An RNA-binding surface poses a chemical problem: a binder must accommodate crowded lysines and arginines while covering the hydrophobic side chains between them. The target here was the ribonuclease P protein component from the Bacteroidota/Chlorobiota group. All structures and effects on binding were computed, not measured.

Target: MLRKLSLNKRERIKGSTSFEKIYSSGKKIISSDKRVRAVYKVEFPTATPFVKLGVAVSKKAGNACFRNRVKRLLRESFRLNKPELKVNLGLYILLSPYSFLDKERKYRLSYFSDSVIDVINKIYSGINVAQPGDQ

Starting minibinder: NESEESEALYREYERQSLELERLRESGAGISEEEFDRMMDAISALYEELAERGMLDFDFGDEEDEDDSEEDRREIERERREEEERRRRRRRQ

Folding the sequences together gives this model.
Amino acid sequence: MLRKLSLNKRERIKGSTSFEKIYSSGKKIISSDKRVRAVYKVEFPTATPFVKLGVAVSKKAGNACFRNRVKRLLRESFRLNKPELKVNLGLYILLSPYSFLDKERKYRLSYFSDSVIDVINKIYSGINVAQPGDQ
Amino acid sequence: NESEESEALYREYERQSLELERLRESGAGISEEEFDRMMDAISALYEELAERGMLDFDFGDEEDEDDSEEDRREIERERREEEERRRRRRRQ
Repeated sequence: MLRKLSLNKRERIKGSTSFEKIYSSGKKIISSDKRVRAVYKVEFPTATPFVKLGVAVSKKAGNACFRNRVKRLLRESFRLNKPELKVNLGLYILLSPYSFLDKERKYRLSYFSDSVIDVINKIYSGINVAQPGDQ
Repeated sequence: NESEESEALYREYERQSLELERLRESGAGISEEEFDRMMDAISALYEELAERGMLDFDFGDEEDEDDSEEDRREIERERREEEERRRRRRRQ
């Protein structure tokens, strides 16, 4: 039984289409230091709270090794702020660098960490203001 | 044979972004208003590139990160160290 048929653009677009919908219709937040961009979408109500994180780095930013490191820095920066969802809602977050990255530079967690926490805090503030708690 | 307009747009985004980062890190004394103005221009370029599909994102998939184990361990160590520093600050 074939586990994989030929992976074509339509099959990858199915996953990309999900992030594309978030990207096109989601709310945009940029960190105060302008290093990280987040696009997020809230799904409310949900039966089970969730956070789905995506990270994205332009293929033009560098080779695969460089891009993989940046993606890992974004993910680990997200883990640093271990968000706690205390309501029944779903949260899709797509993180990407907002600043252009110099592929000759070795970026460290400290470059992104405060920026990522800042956008997470802004997202949560937006959710609290828009929370339908009154009425 | 390629879309030279789209490549020129990407290079402009690249140029303005690198200039802003250089100014930010050098401490050149750029005002907050001028910084925000530059960021607005960069944001407009970013959104145009996104609409053209020029960002060509490489999305994070756990299976796609066949990268150096050394890199993974280094970054995880940095995260644990930062967590520890934040915990110590809260105790003070």

Changed residues always belong to the binder, and their contact partners to the target.

## Mutant 1: helix 4

p.Arg79Lys + p.Glu82Lys replaced an arginine salt-bridged to target Glu76 and a glutamate resting on Leu80. Predicted binding was reduced. Lys79 kept the bridge, but Lys82 only grazed the target, and added positive charge may have suited this basic protein poorly.

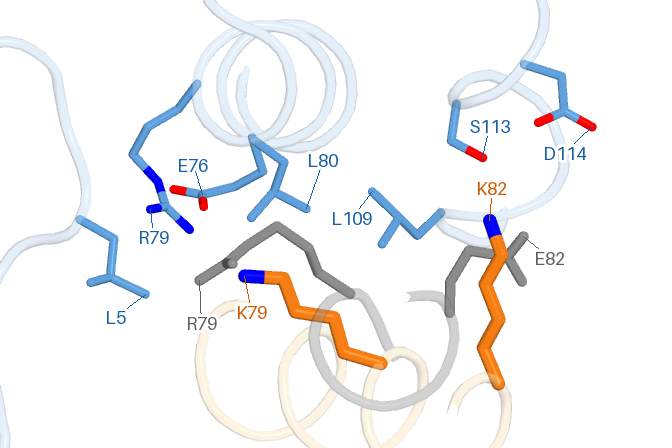
p.Arg79Lys + p.Glu82Lys near target Glu76 and Leu80, with old side chains gray, new ones orange and target residues blue. Dashes in these pictures mark polar contacts in a single prediction; the discussion ignores those that don't recur across predictions.

## Mutant 2: helices 2 to 4

p.Glu47Val + p.Asp64Trp + p.Glu65Tyr + p.Arg72Lys altered Glu47, which paired with target Lys28 and Arg37, two largely free acids, and an arginine against target Arg72. The mutant ranked lower. Both aromatics reached Leu5, but the binder shifted, and losing Glu47's bridges and contacts with target Tyr98 probably cost more.

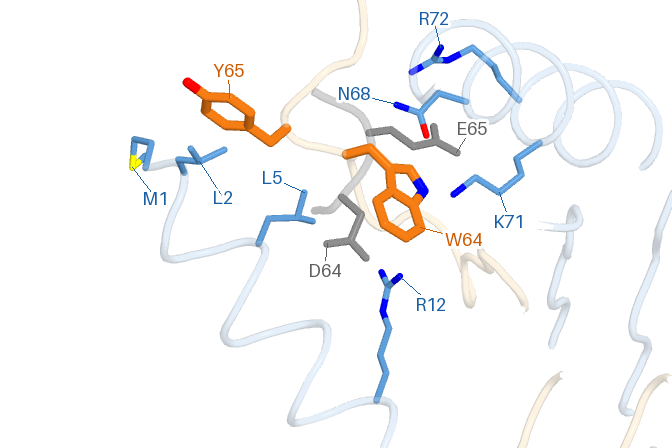
p.Asp64Trp + p.Glu65Tyr near target Leu5 and Arg12.

## Mutant 3: position 46

p.Tyr46Phe removed the hydroxyl from a ring lying against target Arg37 and Tyr98. It underperformed in silico. The binder moved, the ring traded Tyr98 for Tyr23, and binder Ser43 lost its hydrogen bond to Tyr98, suggesting poorer seating there.

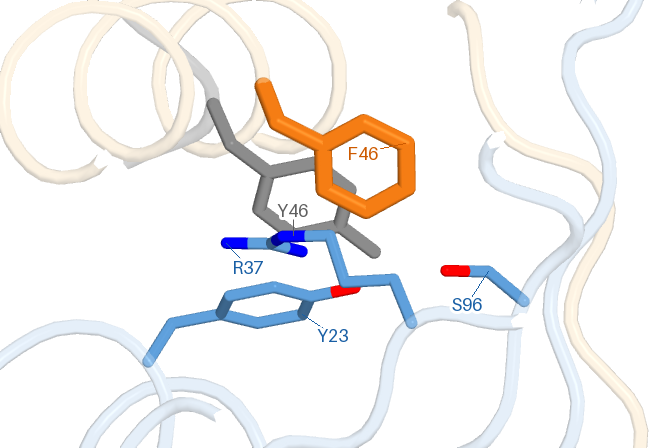
p.Tyr46Phe near target Tyr23 and Arg37.

## Mutant 4: helix 1, loop and helix 4

In p.Ser17Val + p.Leu18Met + p.Gly60Arg + p.Glu78Leu, the first two sites touched target Phe100, Gly60 paired with Val55's backbone, and Glu78 bridged to Arg108. The predicted loss was large. No reliable placement emerged, so contacts could not explain it.

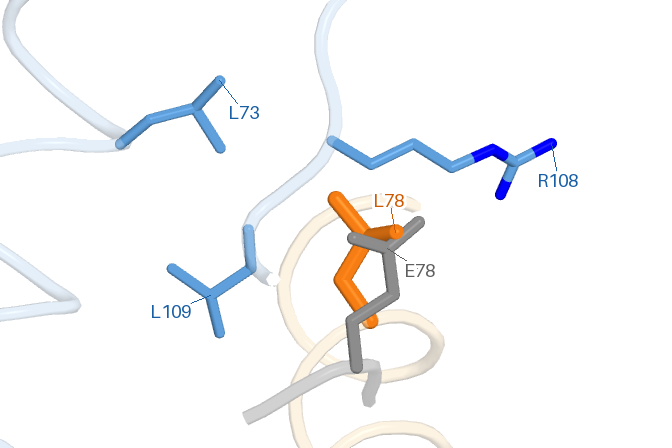
p.Glu78Leu with target Leu73, Arg108 and Leu109.

## Mutant 5: position 25

p.Glu25Asp shortened an acid bridging to target Arg35 and Arg105. Predicted binding was essentially unchanged. Asp25 held neither partner, so those bridges seemed dispensable.

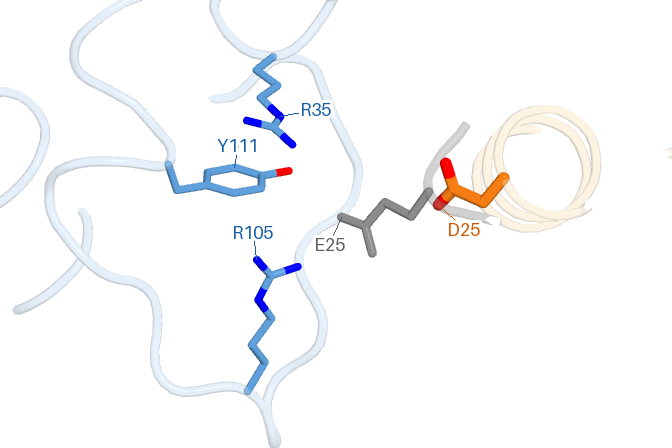
p.Glu25Asp near target Arg35 and Arg105.

## Mutant 6: helices 2 and 4

p.Glu47Asp + p.Ile75Phe + p.Arg79Leu + p.Glu83Pro altered the partner of target Lys28 and Arg37, plus three residues along the target helix spanning Arg69 to Leu80. It ranked far lower. The complex could not be modelled confidently; proline may have disrupted helix 4, but no change was isolated.

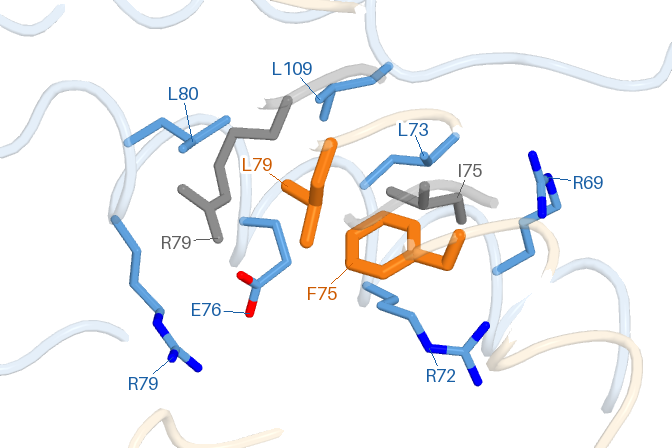
p.Ile75Phe + p.Arg79Leu with target Leu73, Glu76 and Leu80.

## Mutant 7: position 50

p.Ala50Glu replaced a methyl group touching target Tyr23. This mutant was predicted to bind better and became the best design so far. Glu50 still packed on Tyr23, hydrogen-bonded to it, and bridged to Lys28 and Arg37. A long acid apparently suited both the ring and the charges, although binder Glu47 gave up Arg37.

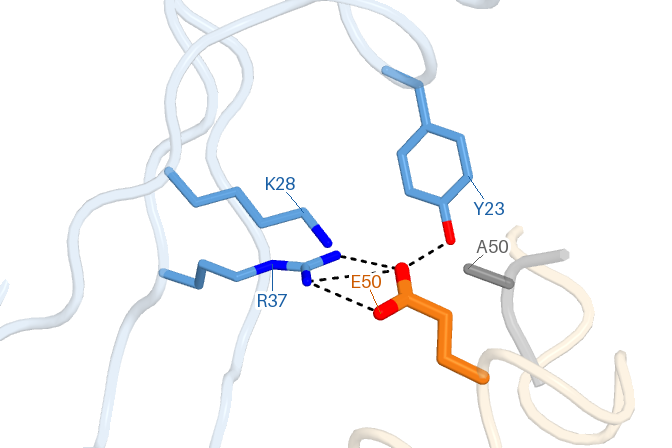
p.Ala50Glu with target Tyr23, Lys28 and Arg37.

## Mutant 8: strand and helix 4

p.Asp56Asn + p.Phe59Leu + p.Asp71Pro + p.Arg72Glu changed residues touching, respectively, target Lys59, a hydrophobic patch (Phe19, Tyr23, Ala56, Leu94), Arg69 and, marginally, Arg72. A predicted loss followed. Asn56 kept its backbone bond, but Leu59 left the patch and Pro71 had no salt bridge; either could have mattered.

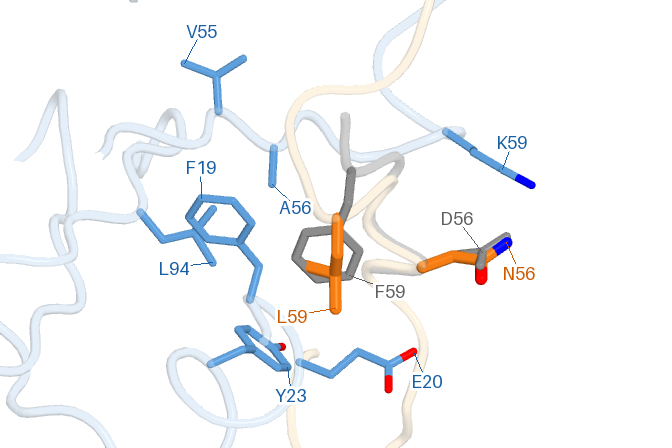
p.Asp56Asn + p.Phe59Leu near target Phe19, Lys59 and Leu94.

## Mutant 9: position 61

p.Asp61Ser replaced an acid that just brushed target Arg75. The ranking hardly moved, and Asp61 stayed. Serine's backbone bonded to Arg75, but charge here seemed to matter little.

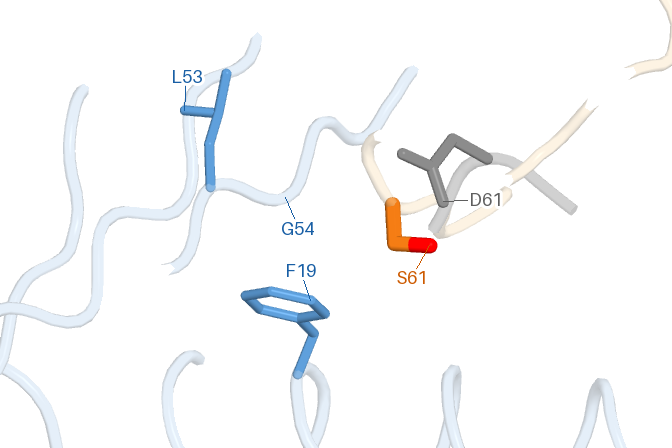
p.Asp61Ser near target Phe19 and Leu53.

## Mutant 10: two tyrosines

p.Tyr13Trp + p.Tyr46Phe changed Tyr13, which touched target Phe100 and bonded to the Tyr98 and Phe100 backbone, and Tyr46, which lay against Arg37 and Tyr98. Predicted binding improved, and both changes were kept. Trp13 covered Ser99 and Phe100, binder Ser17 gained a bond to Phe100's backbone, and Phe46 retained both partners. Since Phe46 alone had ranked lower, the larger indole was the likelier contributor, though Glu50 had arrived in between.

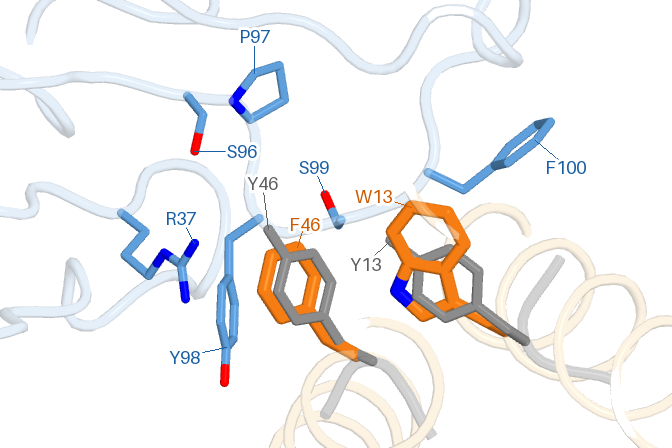
p.Tyr13Trp + p.Tyr46Phe with target Arg37, Tyr98, Ser99 and Phe100.

## Mutant 11: helices 1 and 4

p.Tyr10Phe + p.Glu14Leu + p.Ser17Ala + p.Asp71Ser altered three residues around target Phe100 and an acid bridging to Arg69 and Arg72. It was predicted to bind much worse. Phe10 left Phe100, Ala17 lacked serine's hydrogen bond, and Ser71 only hydrogen-bonded to Arg72. Extra hydrophobicity apparently could not replace those polar contacts.

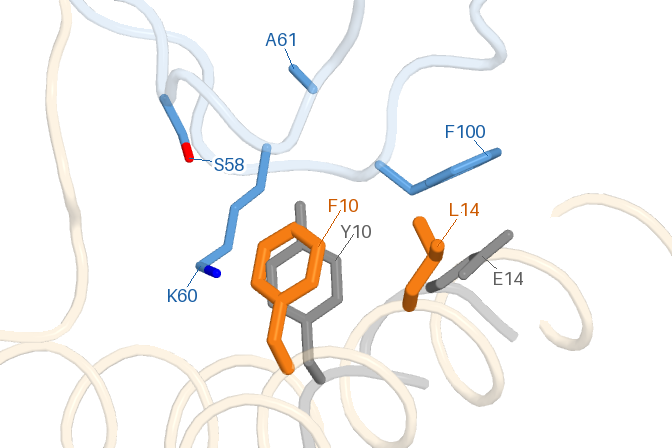
p.Tyr10Phe + p.Glu14Leu near target Lys60 and Phe100.

## Mutant 12: across the interface

In p.Leu18Phe + p.Leu55Ile + p.Phe57Met + p.Glu78Asp, the old residues touched, respectively, target Phe100 and Asp102; Ser58; Tyr23, Ser96 and residues 56–58; and Arg69, Arg108 and Leu109. The mutant ranked lower. Phe18 left Phe100, Ile55 lost the Ser58 bond, Met57 missed Ser96 and Asp78 missed Arg69, suggesting cumulative losses of fit.

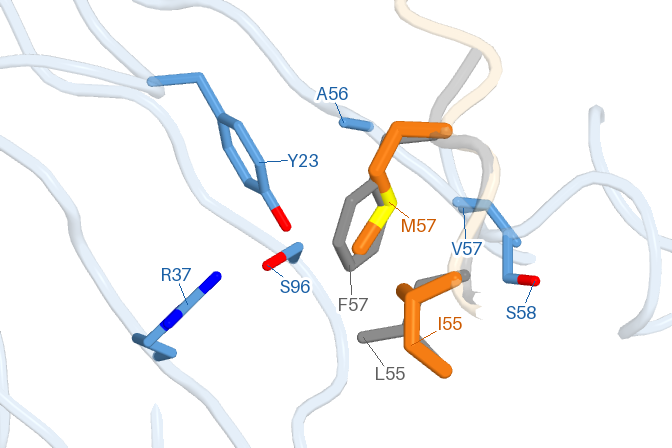
p.Leu55Ile + p.Phe57Met near target Tyr23, Ser58 and Ser96.

## Mutant 13: positions 18, 57, 59 and 62

p.Leu18Trp + p.Phe57Trp + p.Phe59Tyr + p.Glu62Asp enlarged residues on target Phe100 and the Tyr23–Ala56 patch, and shortened a free acid. Predicted binding fell. The rings retained much of the packing, but binder Tyr10 and Ser17 lost contacts at Phe100, as in mutant 12. Bulk at position 18 may have displaced helix 1.

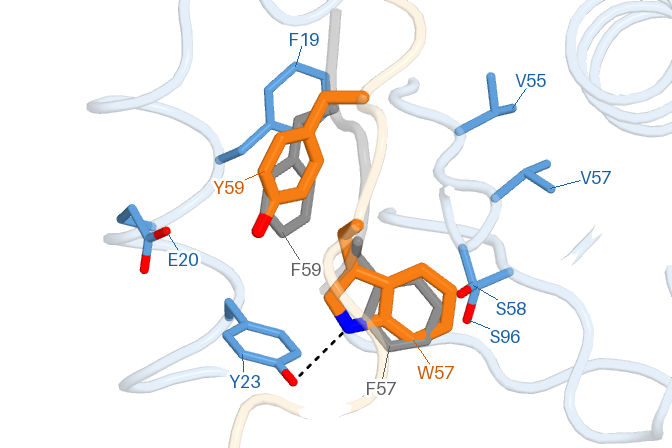
p.Phe57Trp + p.Phe59Tyr with target Phe19, Tyr23 and Ser96.

## Mutant 14: helix 2, loop and helix 4

p.Phe35His + p.Asp61Ile + p.Glu78Ile + p.Arg85Tyr changed three residues with little or no contact, plus Glu78, which bridged to target Arg69 and Arg108. It outperformed the best design so far in silico, and all four changes were carried forward. His35 stayed free, Ile61 packed on Lys71, Ile78 on Leu73 and Leu109, and Tyr85 on Arg108. Binder Glu81 picked up Arg69 and Lys106, so nonpolar packing plausibly grew while charge pairing moved elsewhere. No single change could be credited.

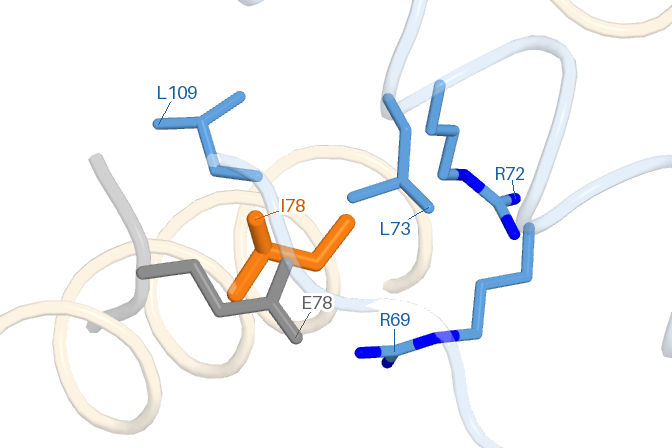
p.Glu78Ile with target Arg69, Leu73 and Leu109.

## Mutant 15: helices 1 and 2 and loop

p.Glu25Val + p.Phe46Ile + p.Glu50Trp + p.Ile61Pro replaced the partners of, respectively, target Arg105; Arg37 and Tyr98; Tyr23, Lys28 and Arg37; and Lys71. It was predicted to bind worse. Val25, Ile46 and Pro61 each lost contacts. Trp50 packed on Tyr23, Arg37 and Val39, but probably could not compensate for glutamate's salt bridges.

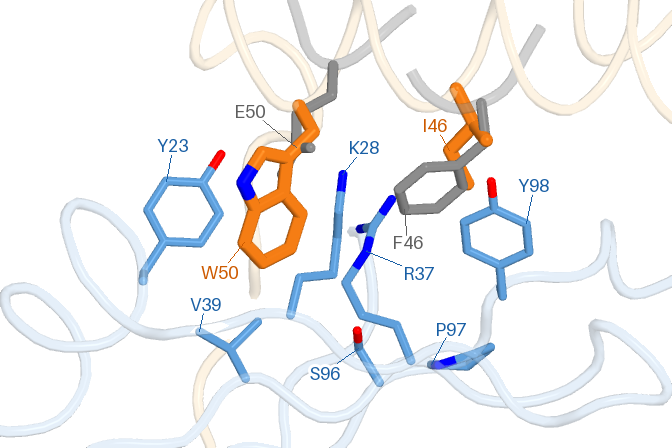
p.Phe46Ile + p.Glu50Trp near target Tyr23, Lys28, Arg37 and Tyr98.

## Mutant 16: positions 10 and 74

p.Tyr10Val + p.Glu74Gln altered a ring on target Lys60 and Phe100 and an acid resting on Arg72. There was no clear predicted difference, and neither change was kept. Val10 still touched Lys60, and Gln74 still touched Arg72, so neither ring nor charge appeared essential.

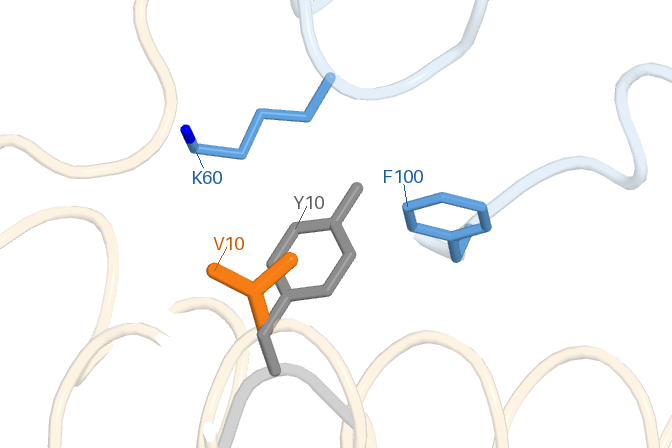
p.Tyr10Val near target Lys60 and Phe100.

## Mutant 17: positions 46 and 85

p.Phe46Tyr + p.Tyr85Arg restored starting residues where rings had met target Arg37 and Tyr98, and Arg108, respectively. The pair underperformed in silico. Tyr46 kept its partners, but Arg85 left Arg108, perhaps repelled, and binder Trp13 lost its bond to Tyr98's backbone.

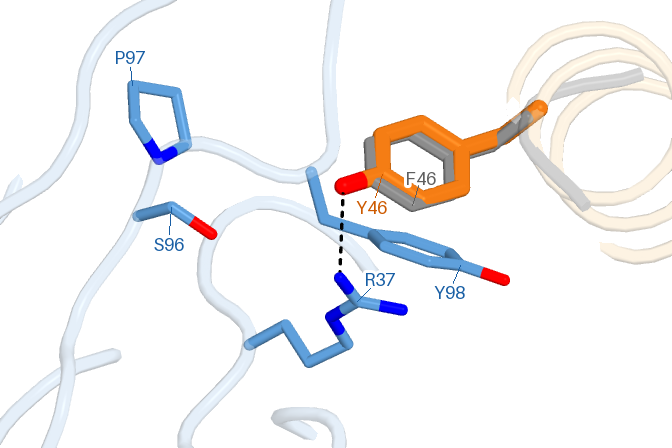
p.Phe46Tyr with target Arg37 and Tyr98.

## Mutant 18: helix 2, loop and helix 4

p.Phe46Leu + p.Leu55Val + p.Asp71Gly + p.Arg79Ala trimmed residues contacting, respectively, target Arg37 and Tyr98, Ser58, Arg72 and Glu76. Predicted binding dropped sharply. Leu46 kept only Tyr98, Val55 lost its backbone bond, and both helix 4 residues lost salt bridges. Several anchors probably loosened together.

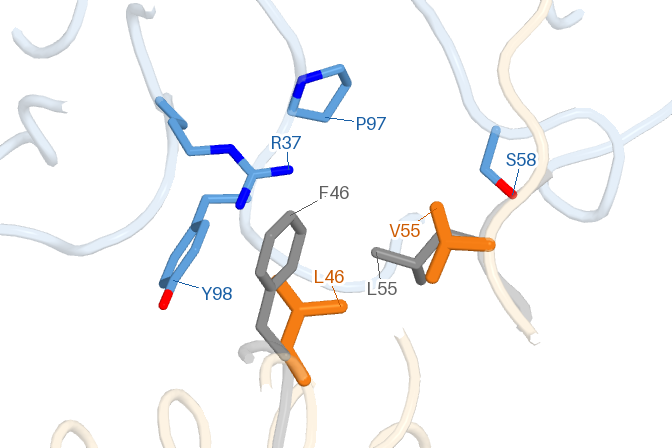
p.Phe46Leu + p.Leu55Val near target Arg37, Ser58 and Tyr98.

## Mutant 19: three helices

In p.Trp13Tyr + p.Glu21Lys + p.Ser43Gly + p.Tyr85Arg, Trp13 had engaged target residues 98–100, Glu21 Arg35 and Tyr111, Ser43 Lys34 and Tyr98, and Tyr85 Arg108. The mutant ranked far lower. Tyr13 held only Phe100, and the others barely reached the target. Lost hydrogen bonds and added positive charge were both plausible causes.

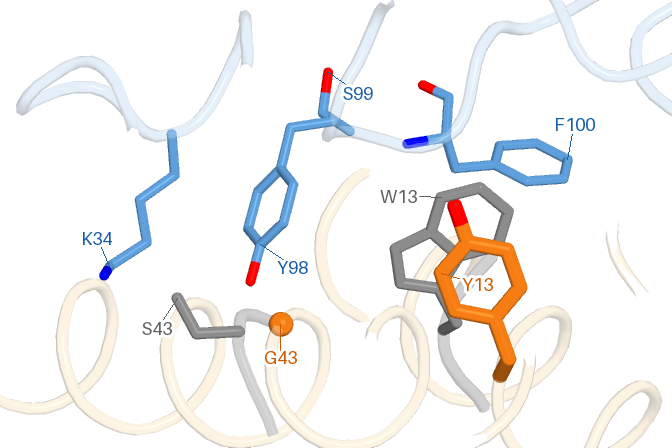
p.Trp13Tyr + p.Ser43Gly near target Lys34, Tyr98 and Phe100.

Overall, mutant 14 was best, ranking far above the start with a confidently predicted interface. It carried p.Tyr13Trp + p.Phe35His + p.Tyr46Phe + p.Ala50Glu + p.Asp61Ile + p.Glu78Ile + p.Arg85Tyr.

Final design: NESEESEALYREWERQSLELERLRESGAGISEEEHDRMMDAISALFEELEERGMLDFDFGIEEDEDDSEEDRREIERIRREEEEYRRRRRRQ

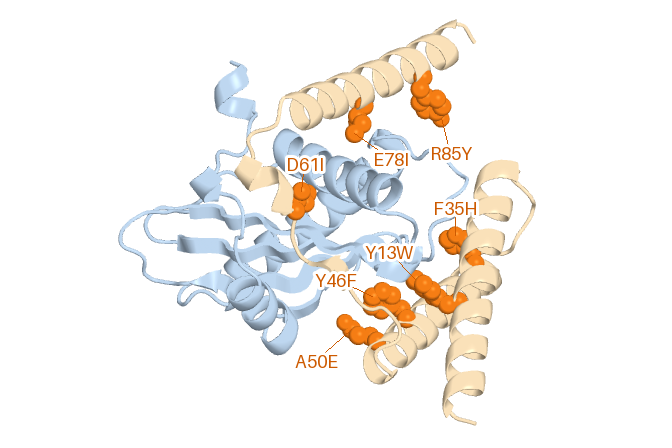
The final complex, with the target pale blue, the binder pale orange and changed side chains as orange spheres.

The predictions favored a long acid at binder position 50, facing target Tyr23, Lys28 and Arg37, the only gain isolated to one change. With less certainty, they favored binder Trp13, Ser17, Leu18, Ser43 and an aromatic at 46 around target residues 98–100, and binder Glu21 beside target Arg35. Phenylalanines at binder 57 and 59 covered the target's hydrophobic patch, in a segment pairing backbone to backbone with its strand. Nonpolar or aromatic side chains at binder 61, 78 and 85 suited target Lys71, Leu73, Leu109 and Arg108, with acids nearby to meet the charges. Binder positions 10, 25 and 74 looked tolerant. Combinations that added positive charge, introduced proline, enlarged position 18 or removed the ring at 46 ranked lower, making these the changes to avoid.